# Tuning a nanobody against a Zhongshania HPt domain-containing protein

Target, an HPt domain-containing protein from Zhongshania: MSQNNKHTPESIDAQLAELQKGYISKLSEKLQAIMVLWNTYTANKNDADELHKLYRAVHSVAGTSAMLNITEVHQICAEIELILLQMLNPEADEISDHTKLHQLFSQLQILRSNHDFKAMPINLNEHLS

Starting nanobody: QVQLQESGGGLVQAGGSLRLSCAGSGRTSSIGSMAWFRQAPGKEREFVSSIFWGLGITVYRDSVKGRFTIARDNAANAVYLQMNSLKPEDTAVYYCAAKDSKTLDNYWGQGTQVTVSS

Predicted starting complex, target first:
Amino acid sequence: MSQNNKHTPESIDAQLAELQKGYISKLSEKLQAIMVLWNTYTANKNDADELHKLYRAVHSVAGTSAMLNITEVHQICAEIELILLQMLNPEADEISDHTKLHQLFSQLQILRSNHDFKAMPINLNEHLS
Amino acid sequence: QVQLQESGGGLVQAGGSLRLSCAGSGRTSSIGSMAWFRQAPGKEREFVSSIFWGLGITVYRDSVKGRFTIARDNAANAVYLQMNSLKPEDTAVYYCAAKDSKTLDNYWGQGTQVTVSS
Repeated sequence: MSQNNKHTPESIDAQLAELQKGYISKLSEKLQAIMVLWNTYTANKNDADELHKLYRAVHSVAGTSAMLNITEVHQICAEIELILLQMLNPEADEISDHTKLHQLFSQLQILRSNHDFKAMPINLNEHLS
Repeated sequence: QVQLQESGGGLVQAGGSLRLSCAGSGRTSSIGSMAWFRQAPGKEREFVSSIFWGLGITVYRDSVKGRFTIARDNAANAVYLQMNSLKPEDTAVYYCAAKDSKTLDNYWGQGTQVTVSS
């Protein structure tokens, strides 16, 4: 057993904060990649392969942000994800909510440009019910 | 929607090892993390360890760090907790928990007893 981690009686909060900081440090790059995918999709007239790439990137950021309590990024990406999922359905109406998607991606770009990634504390000792 | 089943608990002498498993069934495709909690008689339930799916990162309570290892089973929506160098203080009912990354719903197993004799 290692003796190197001393004098901290409980380090769960420190571990979680480190995890949040590590994710936040990469988040601007992840959001820029999403913006590139969005622009590529709109330039390629609803290409299905580009839509799948965009969906996967948004899905990943939405889920990780939810788990790490990066609340505003999660909320915006989750809303985008729901719309993209509907667009991926081959029997769904085409091009629904493009106006809303532009608004949501604009909100996301503002967060990215300002590095305004608010992280709420994670409480693992709270009962999960 | 998601059912969790723990296994692997039992009686072991201090210094010994046990491996707990938690298998998930049902709609598990959006589970974002899984965790182990424990509760000793007369005490509040406490966090032991968690693993976050998307990052593959693990978190441990200080009192188990270096002795316990949480890991994802390669073939399933399942995790295990390898418990080495067990102490009587580790005696508790161990619960598996999971959190859905889309709905933020939480799921719990029924628990498995671990008893460490001195």

The site was largely helical, with a hydrophobic patch formed by target Leu16, Leu19, Met67 and Leu68. The nanobody's CDR2 loop covered this patch, CDR3 reached target Gly63, Met67 and Glu81, and the framework met target residues Glu10 to Ile12, Leu124 and Leu128.

Numbering is sequential along each chain rather than by an antibody scheme, and every swap is in the binder. All structures and outcomes here reflect a computed view of the interface, not laboratory measurements.

## 1. Ser101→Asn and Leu104→Phe

In CDR3, Ser101 rested against target Gly63 and Met67, while Leu104 grazed target Ala66 and Met67. Swapping in Asn and Phe left a far weaker predicted binder than the parent, meaning the best design so far. The variant had no reliable placement, and neither swap could be singled out.

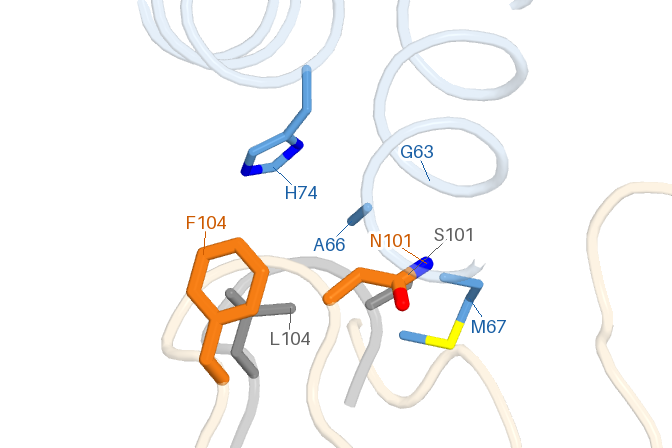
Ser101→Asn and Leu104→Phe near target Gly63, Ala66 and Met67, with old side chains gray, new ones orange and target residues blue. These views use one predicted model apiece and draw its polar contacts as dashes; the discussion ignores those that don't recur across predictions.

## 2. Gly32→Ala and Asn106→Ser

Gly32 in CDR1 brushed target Met67, and Asn106 in CDR3 had no lasting contact. Checked in silico, the pair looked like a major downgrade. No convincing complex emerged to explain why.

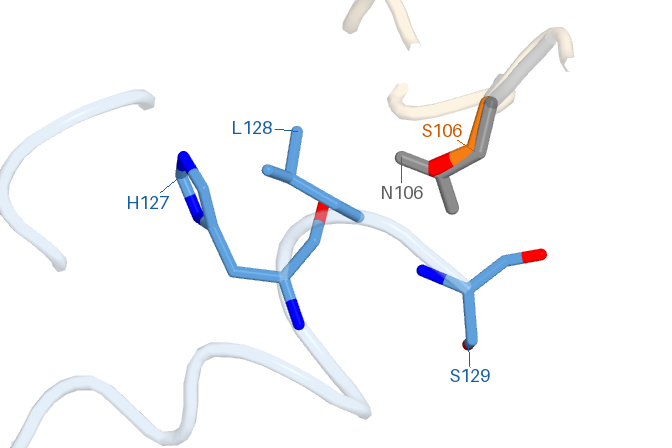
Asn106→Ser near target His127, Leu128 and Ser129.

## 3. Phe52→Trp and Leu55→Ile

In CDR2, Phe52 covered the target's hydrophobic patch, and Leu55 lay against target Thr64 and Leu68. With these swaps, predicted binding was much looser than the parent's. The pose became uncertain, perhaps because a larger ring or altered branching spoiled a close fit.

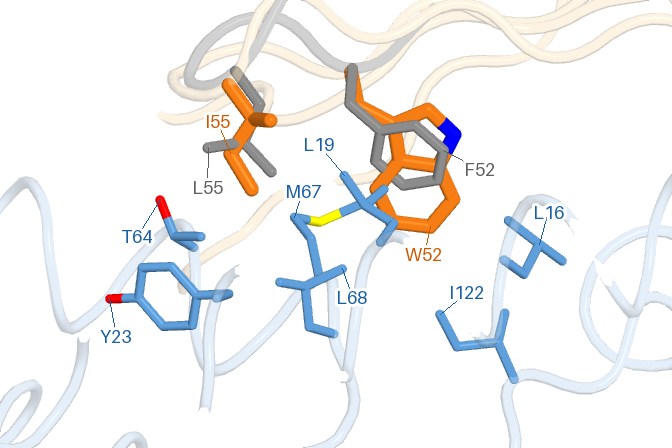
Phe52→Trp and Leu55→Ile near target Leu16, Leu19, Thr64, Met67 and Leu68.

## 4. Leu104→Tyr

Leu104 made only glancing contact with target Ala66 and Met67. Swapping in Tyr alone gave a far weaker predicted binder, with no dependable pose. Together with variant 1, this suggested that an aromatic ring suited this part of CDR3 poorly.

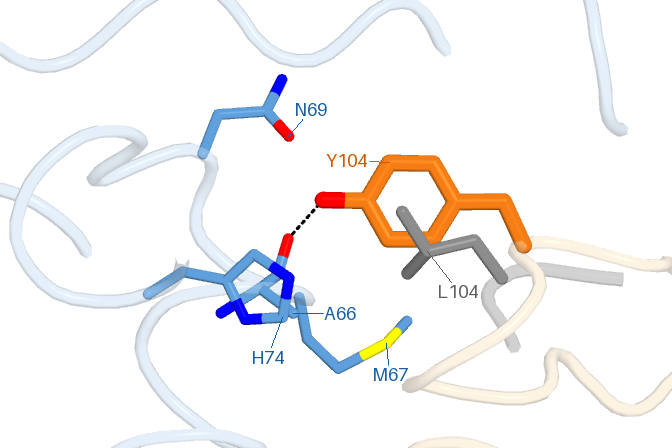
Leu104→Tyr near target Ala66, Met67, Asn69 and His74.

## 5. Phe52→Trp and Asn106→Leu

Phe52 sat on the hydrophobic patch, whereas Asn106 had no regular target partner. In the computed comparison, this pair was a steep downgrade, and its placement was unresolved. Trp52, shared with variant 3, was a plausible cause but was never tested alone.

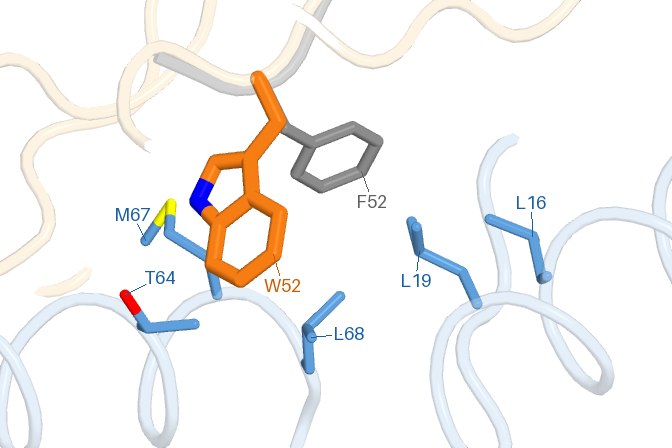
Phe52→Trp, laid onto the parent's pose, near target Leu16, Leu19, Met67 and Leu68.

## 6. Gly32→Phe, Phe52→Ile and Leu104→Tyr

These positions spanned all three CDRs and shared target Met67, which Phe52 pressed against and the others skimmed. The variant was predicted to bind much more loosely and had no clear pose. Tyr104 had been damaging alone, so little could be learned about its companions.

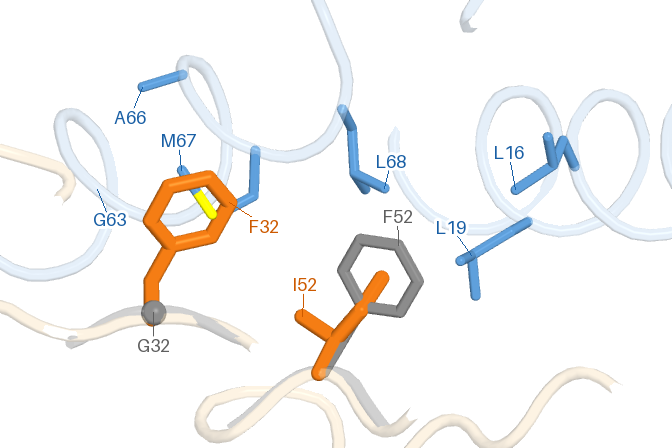
Phe52→Ile and Gly32→Phe, overlaid on the parent's pose, near target Leu16, Leu19, Gly63 and Met67.

## 7. Ser33→Tyr

Ser33 in CDR1 only just reached target Met67. Swapping in Tyr made a stronger predicted binder, which became the parent. Tyr33 packed against target Met67 and hydrogen-bonded to target His127, so its longer reach probably helped by bridging two parts of the site.

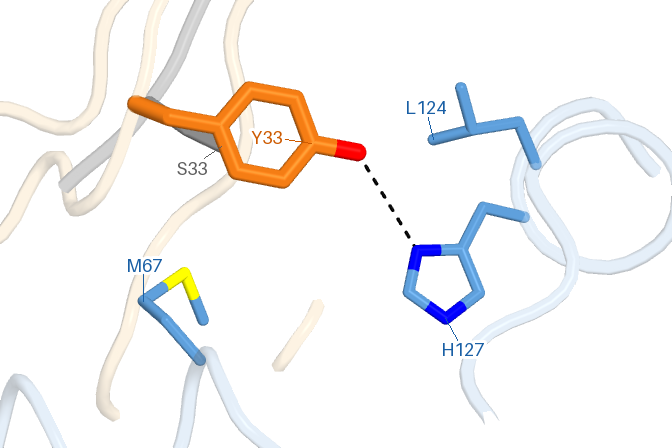
Ser33→Tyr near target Met67, Leu124 and His127.

## 8. Ile57→Val

Ile57 in CDR2 leaned on target Leu19. Checked computationally, Val looked like an upgrade and was carried forward. It kept that contact with one carbon fewer. Elsewhere, binder Arg61 left target Ile12, and binder Asp62 approached the similarly charged target Glu10. These changes did not explain the gain.

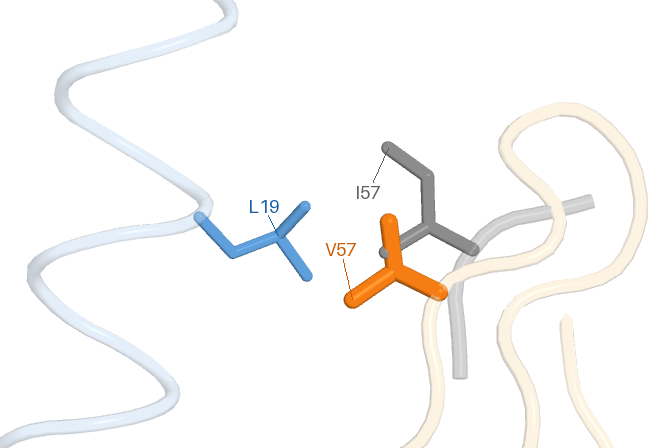
Ile57→Val beside target Leu19.

## 9. Ser50→Asn and Lys99→Ser

Ser50 in CDR2 grazed target Leu124. Lys99 in CDR3 lay against target Met67 and His127 and hydrogen-bonded to the latter's backbone. With both replaced, modelled binding was far looser, and no trustworthy pose remained. Losing lysine's reach may have mattered, though Asn50 could also have contributed.

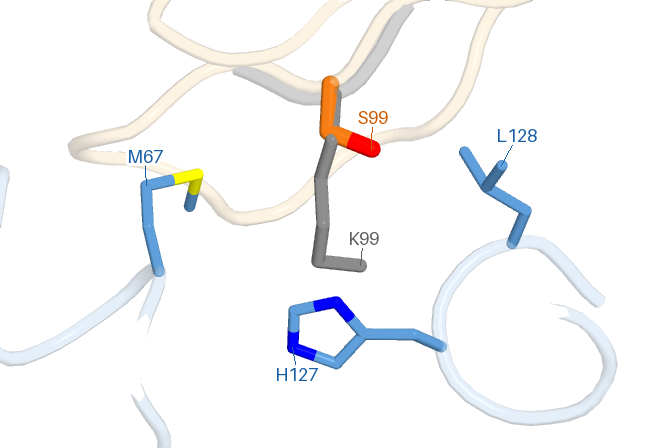
Lys99→Ser, laid onto the parent's pose, near target Met67, His127 and Leu128.

## 10. Phe52→Tyr

Phe52 contacted target Leu16, Leu19, Met67 and Leu68. Swapping in Tyr left a weaker predicted binder. The ring kept those partners, but binder Tyr33 lost its packing against target Leu124, as did binder Asp62 against target Ser11. The added hydroxyl was probably costly in such nonpolar surroundings.

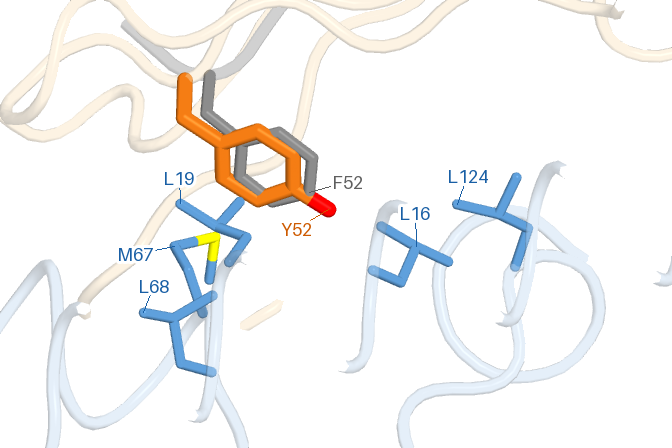
Phe52→Tyr near target Leu16, Leu19, Met67 and Leu68.

## 11. Ala35→Ile and Lys102→Pro

Ala35 in CDR1 brushed target Leu128, and Lys102 in CDR3 formed a salt bridge with target Glu81. In silico, the pair looked like a large downgrade. Ile35 only skimmed target Leu124 and Leu128, while Pro102 touched target Glu81 without pairing charges. Binder Ser101 also lost target Gly63 and Met67. Proline may have reshaped the loop, but its effect was not isolated.

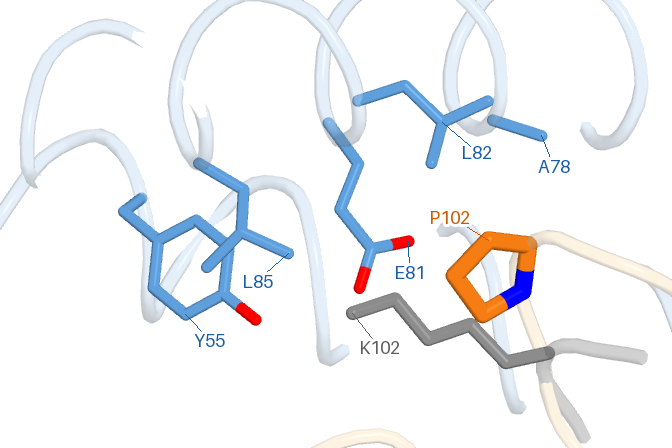
Lys102→Pro near target Tyr55, Glu81 and Leu85.

## 12. Gly32→Tyr

Gly32 lay at the fringe of target Met67. With Tyr there, predicted binding was much looser, and the complex was ill-defined. Since variants carrying Ala or Phe here also fared badly, CDR1 may have needed glycine's small size or backbone freedom.

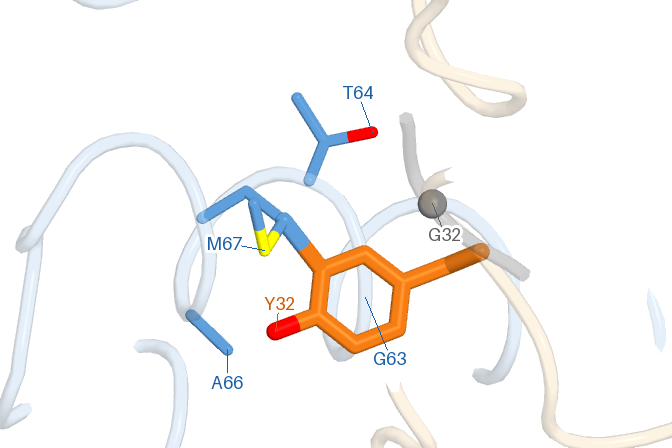
Gly32→Tyr near target Gly63, Thr64, Ala66 and Met67.

## 13. Phe52→Thr

The parent's Phe52 still spanned the hydrophobic patch. Swapping in Thr produced a far weaker predicted binder with no settled placement. A small polar side chain probably could not cover the same surface.

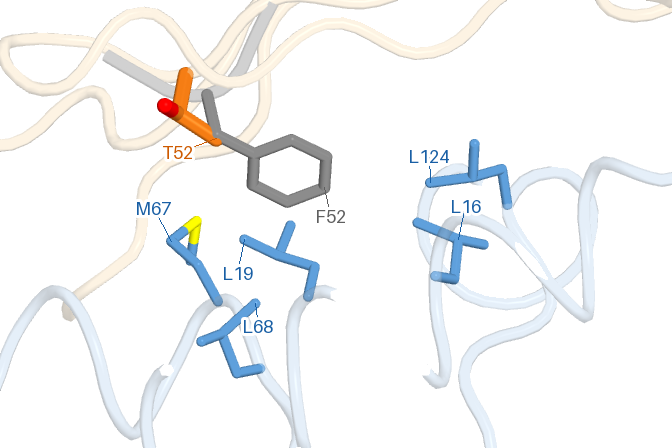
Phe52→Thr, overlaid on the parent's pose, near target Leu16, Leu19, Met67 and Leu68.

## 14. Trp53→Leu, Gly54→Tyr and Ala97→Trp

Trp53 and Gly54 in CDR2 had no consistent target contacts, while Ala97 in CDR3 touched target Leu128. Checked by computation, the trio looked like an upgrade and became the parent.

Tyr54 settled against target Gly63 and Met67, whereas Leu53 and Trp97 held no steady partner. Binder Arg45 gained packing against target Leu128, and binder Asn106 a hydrogen bond to target His127, while binder Tyr33 lost both of those partners. Glycine leaves room on a helix surface for a ring, so Tyr54 plausibly helped, but the credit belonged to the set.

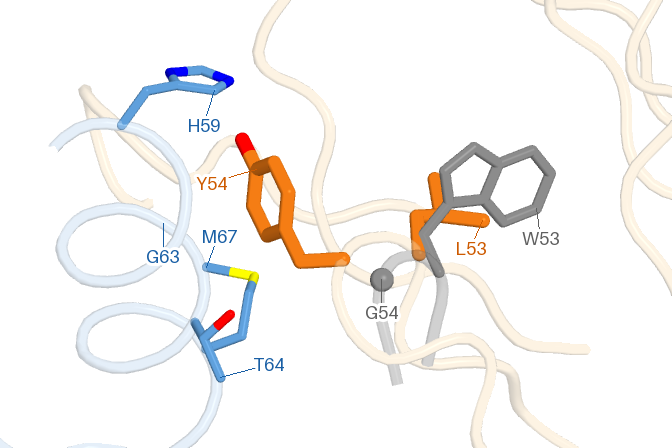
Gly54→Tyr and Trp53→Leu near target His59, Gly63, Thr64 and Met67.

## 15. Lys102→Arg

In this parent, Lys102 made only slight contact with target Glu81. The Arg variant was predicted to bind about as well, so Lys stayed. Arg102 formed a salt bridge with that glutamate, and the tie suggested that either positive side chain would serve.

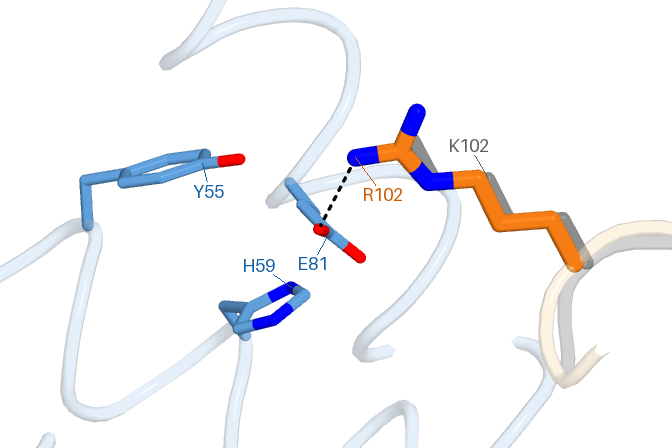
Lys102→Arg near target Tyr55, His59 and Glu81.

## 16. Tyr33→Asn and Thr58→Ala

Tyr33 now rested on target Met67 and Leu124, and Thr58 in CDR2 grazed target Gln15. Swapping in Asn and Ala gave a stronger predicted binder, and both were kept.

The new residues touched those same partners only lightly. Binder Arg61 and Asp62 gained packing against target Glu10, and Asp62 a hydrogen bond to the backbone of target Ser11. The smaller side chains may together have let the framework sit more closely.

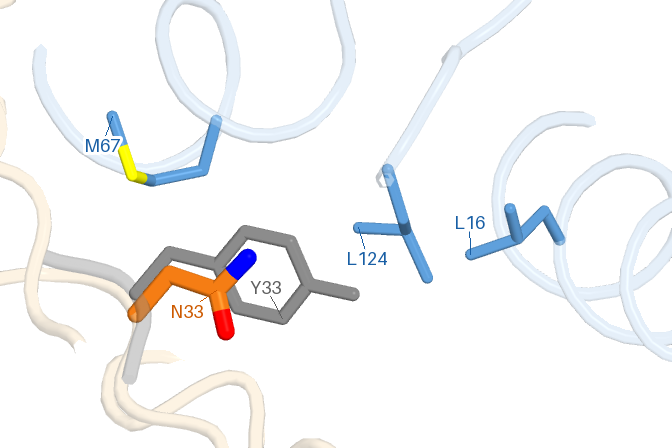
Tyr33→Asn near target Leu16, Met67 and Leu124.

## 17. Ser101→Glu and Asn106→Gln

Ser101 lay against target Gly63 and Met67, and Asn106 against target His127. In silico, this pair looked like a severe downgrade. Those contacts survived, and Gln106 added a hydrogen bond to target His127, but binder Arg61 and Asp62 lost contacts with target Glu10. The longer side chains may have shifted the nanobody at the framework's expense.

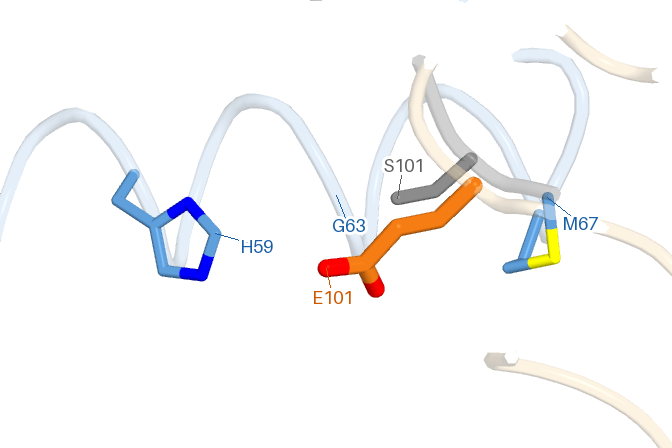
Ser101→Glu near target His59, Gly63 and Met67.

## The resulting design and what the target favors

Variant 16 was the best overall, predicted to bind far better than the start: QVQLQESGGGLVQAGGSLRLSCAGSGRTSSIGNMAWFRQAPGKEREFVSSIFLYLGVAVYRDSVKGRFTIARDNAANAVYLQMNSLKPEDTAVYYCWAKDSKTLDNYWGQGTQVTVSS

It carried Ser33→Asn, Trp53→Leu, Gly54→Tyr, Ile57→Val, Thr58→Ala and Ala97→Trp.

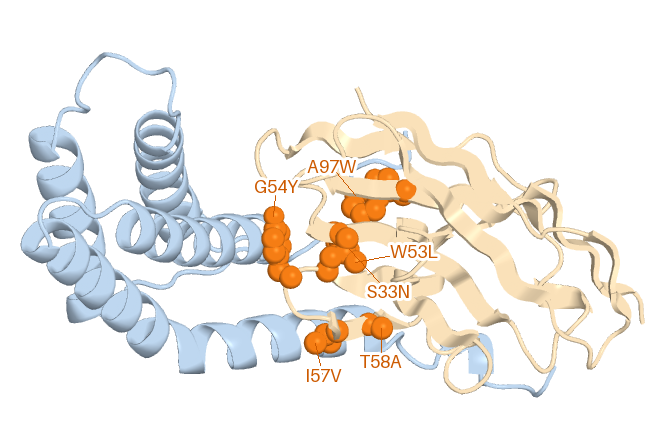
The final complex, with the target pale blue, the binder pale orange and side chains that differ from the start as orange spheres.

The predictions favored hydrophobic cover over the target's central patch, supplied by binder Phe52, Leu55 and Val57, with Tyr54 alongside over target Gly63. In the final model, binder Phe37, Arg45, Phe47, Trp97, Asn106 and Trp108 gathered around the target's Leu124 to Leu128 loop. Binder Arg61, Lys99 and Lys102 supplied positive charges to target Glu10, Glu126 and Glu81, respectively.

Within the binder, the predictions favored keeping Phe at 52, Gly at 32, Leu at 104, and Lys or Arg at 102. Combined swaps more tentatively supported Lys99 and a small Ser101. They argued against polar replacements at 52, aromatic rings at 32 or 104, and gaining a local hydrogen bond while losing framework contacts.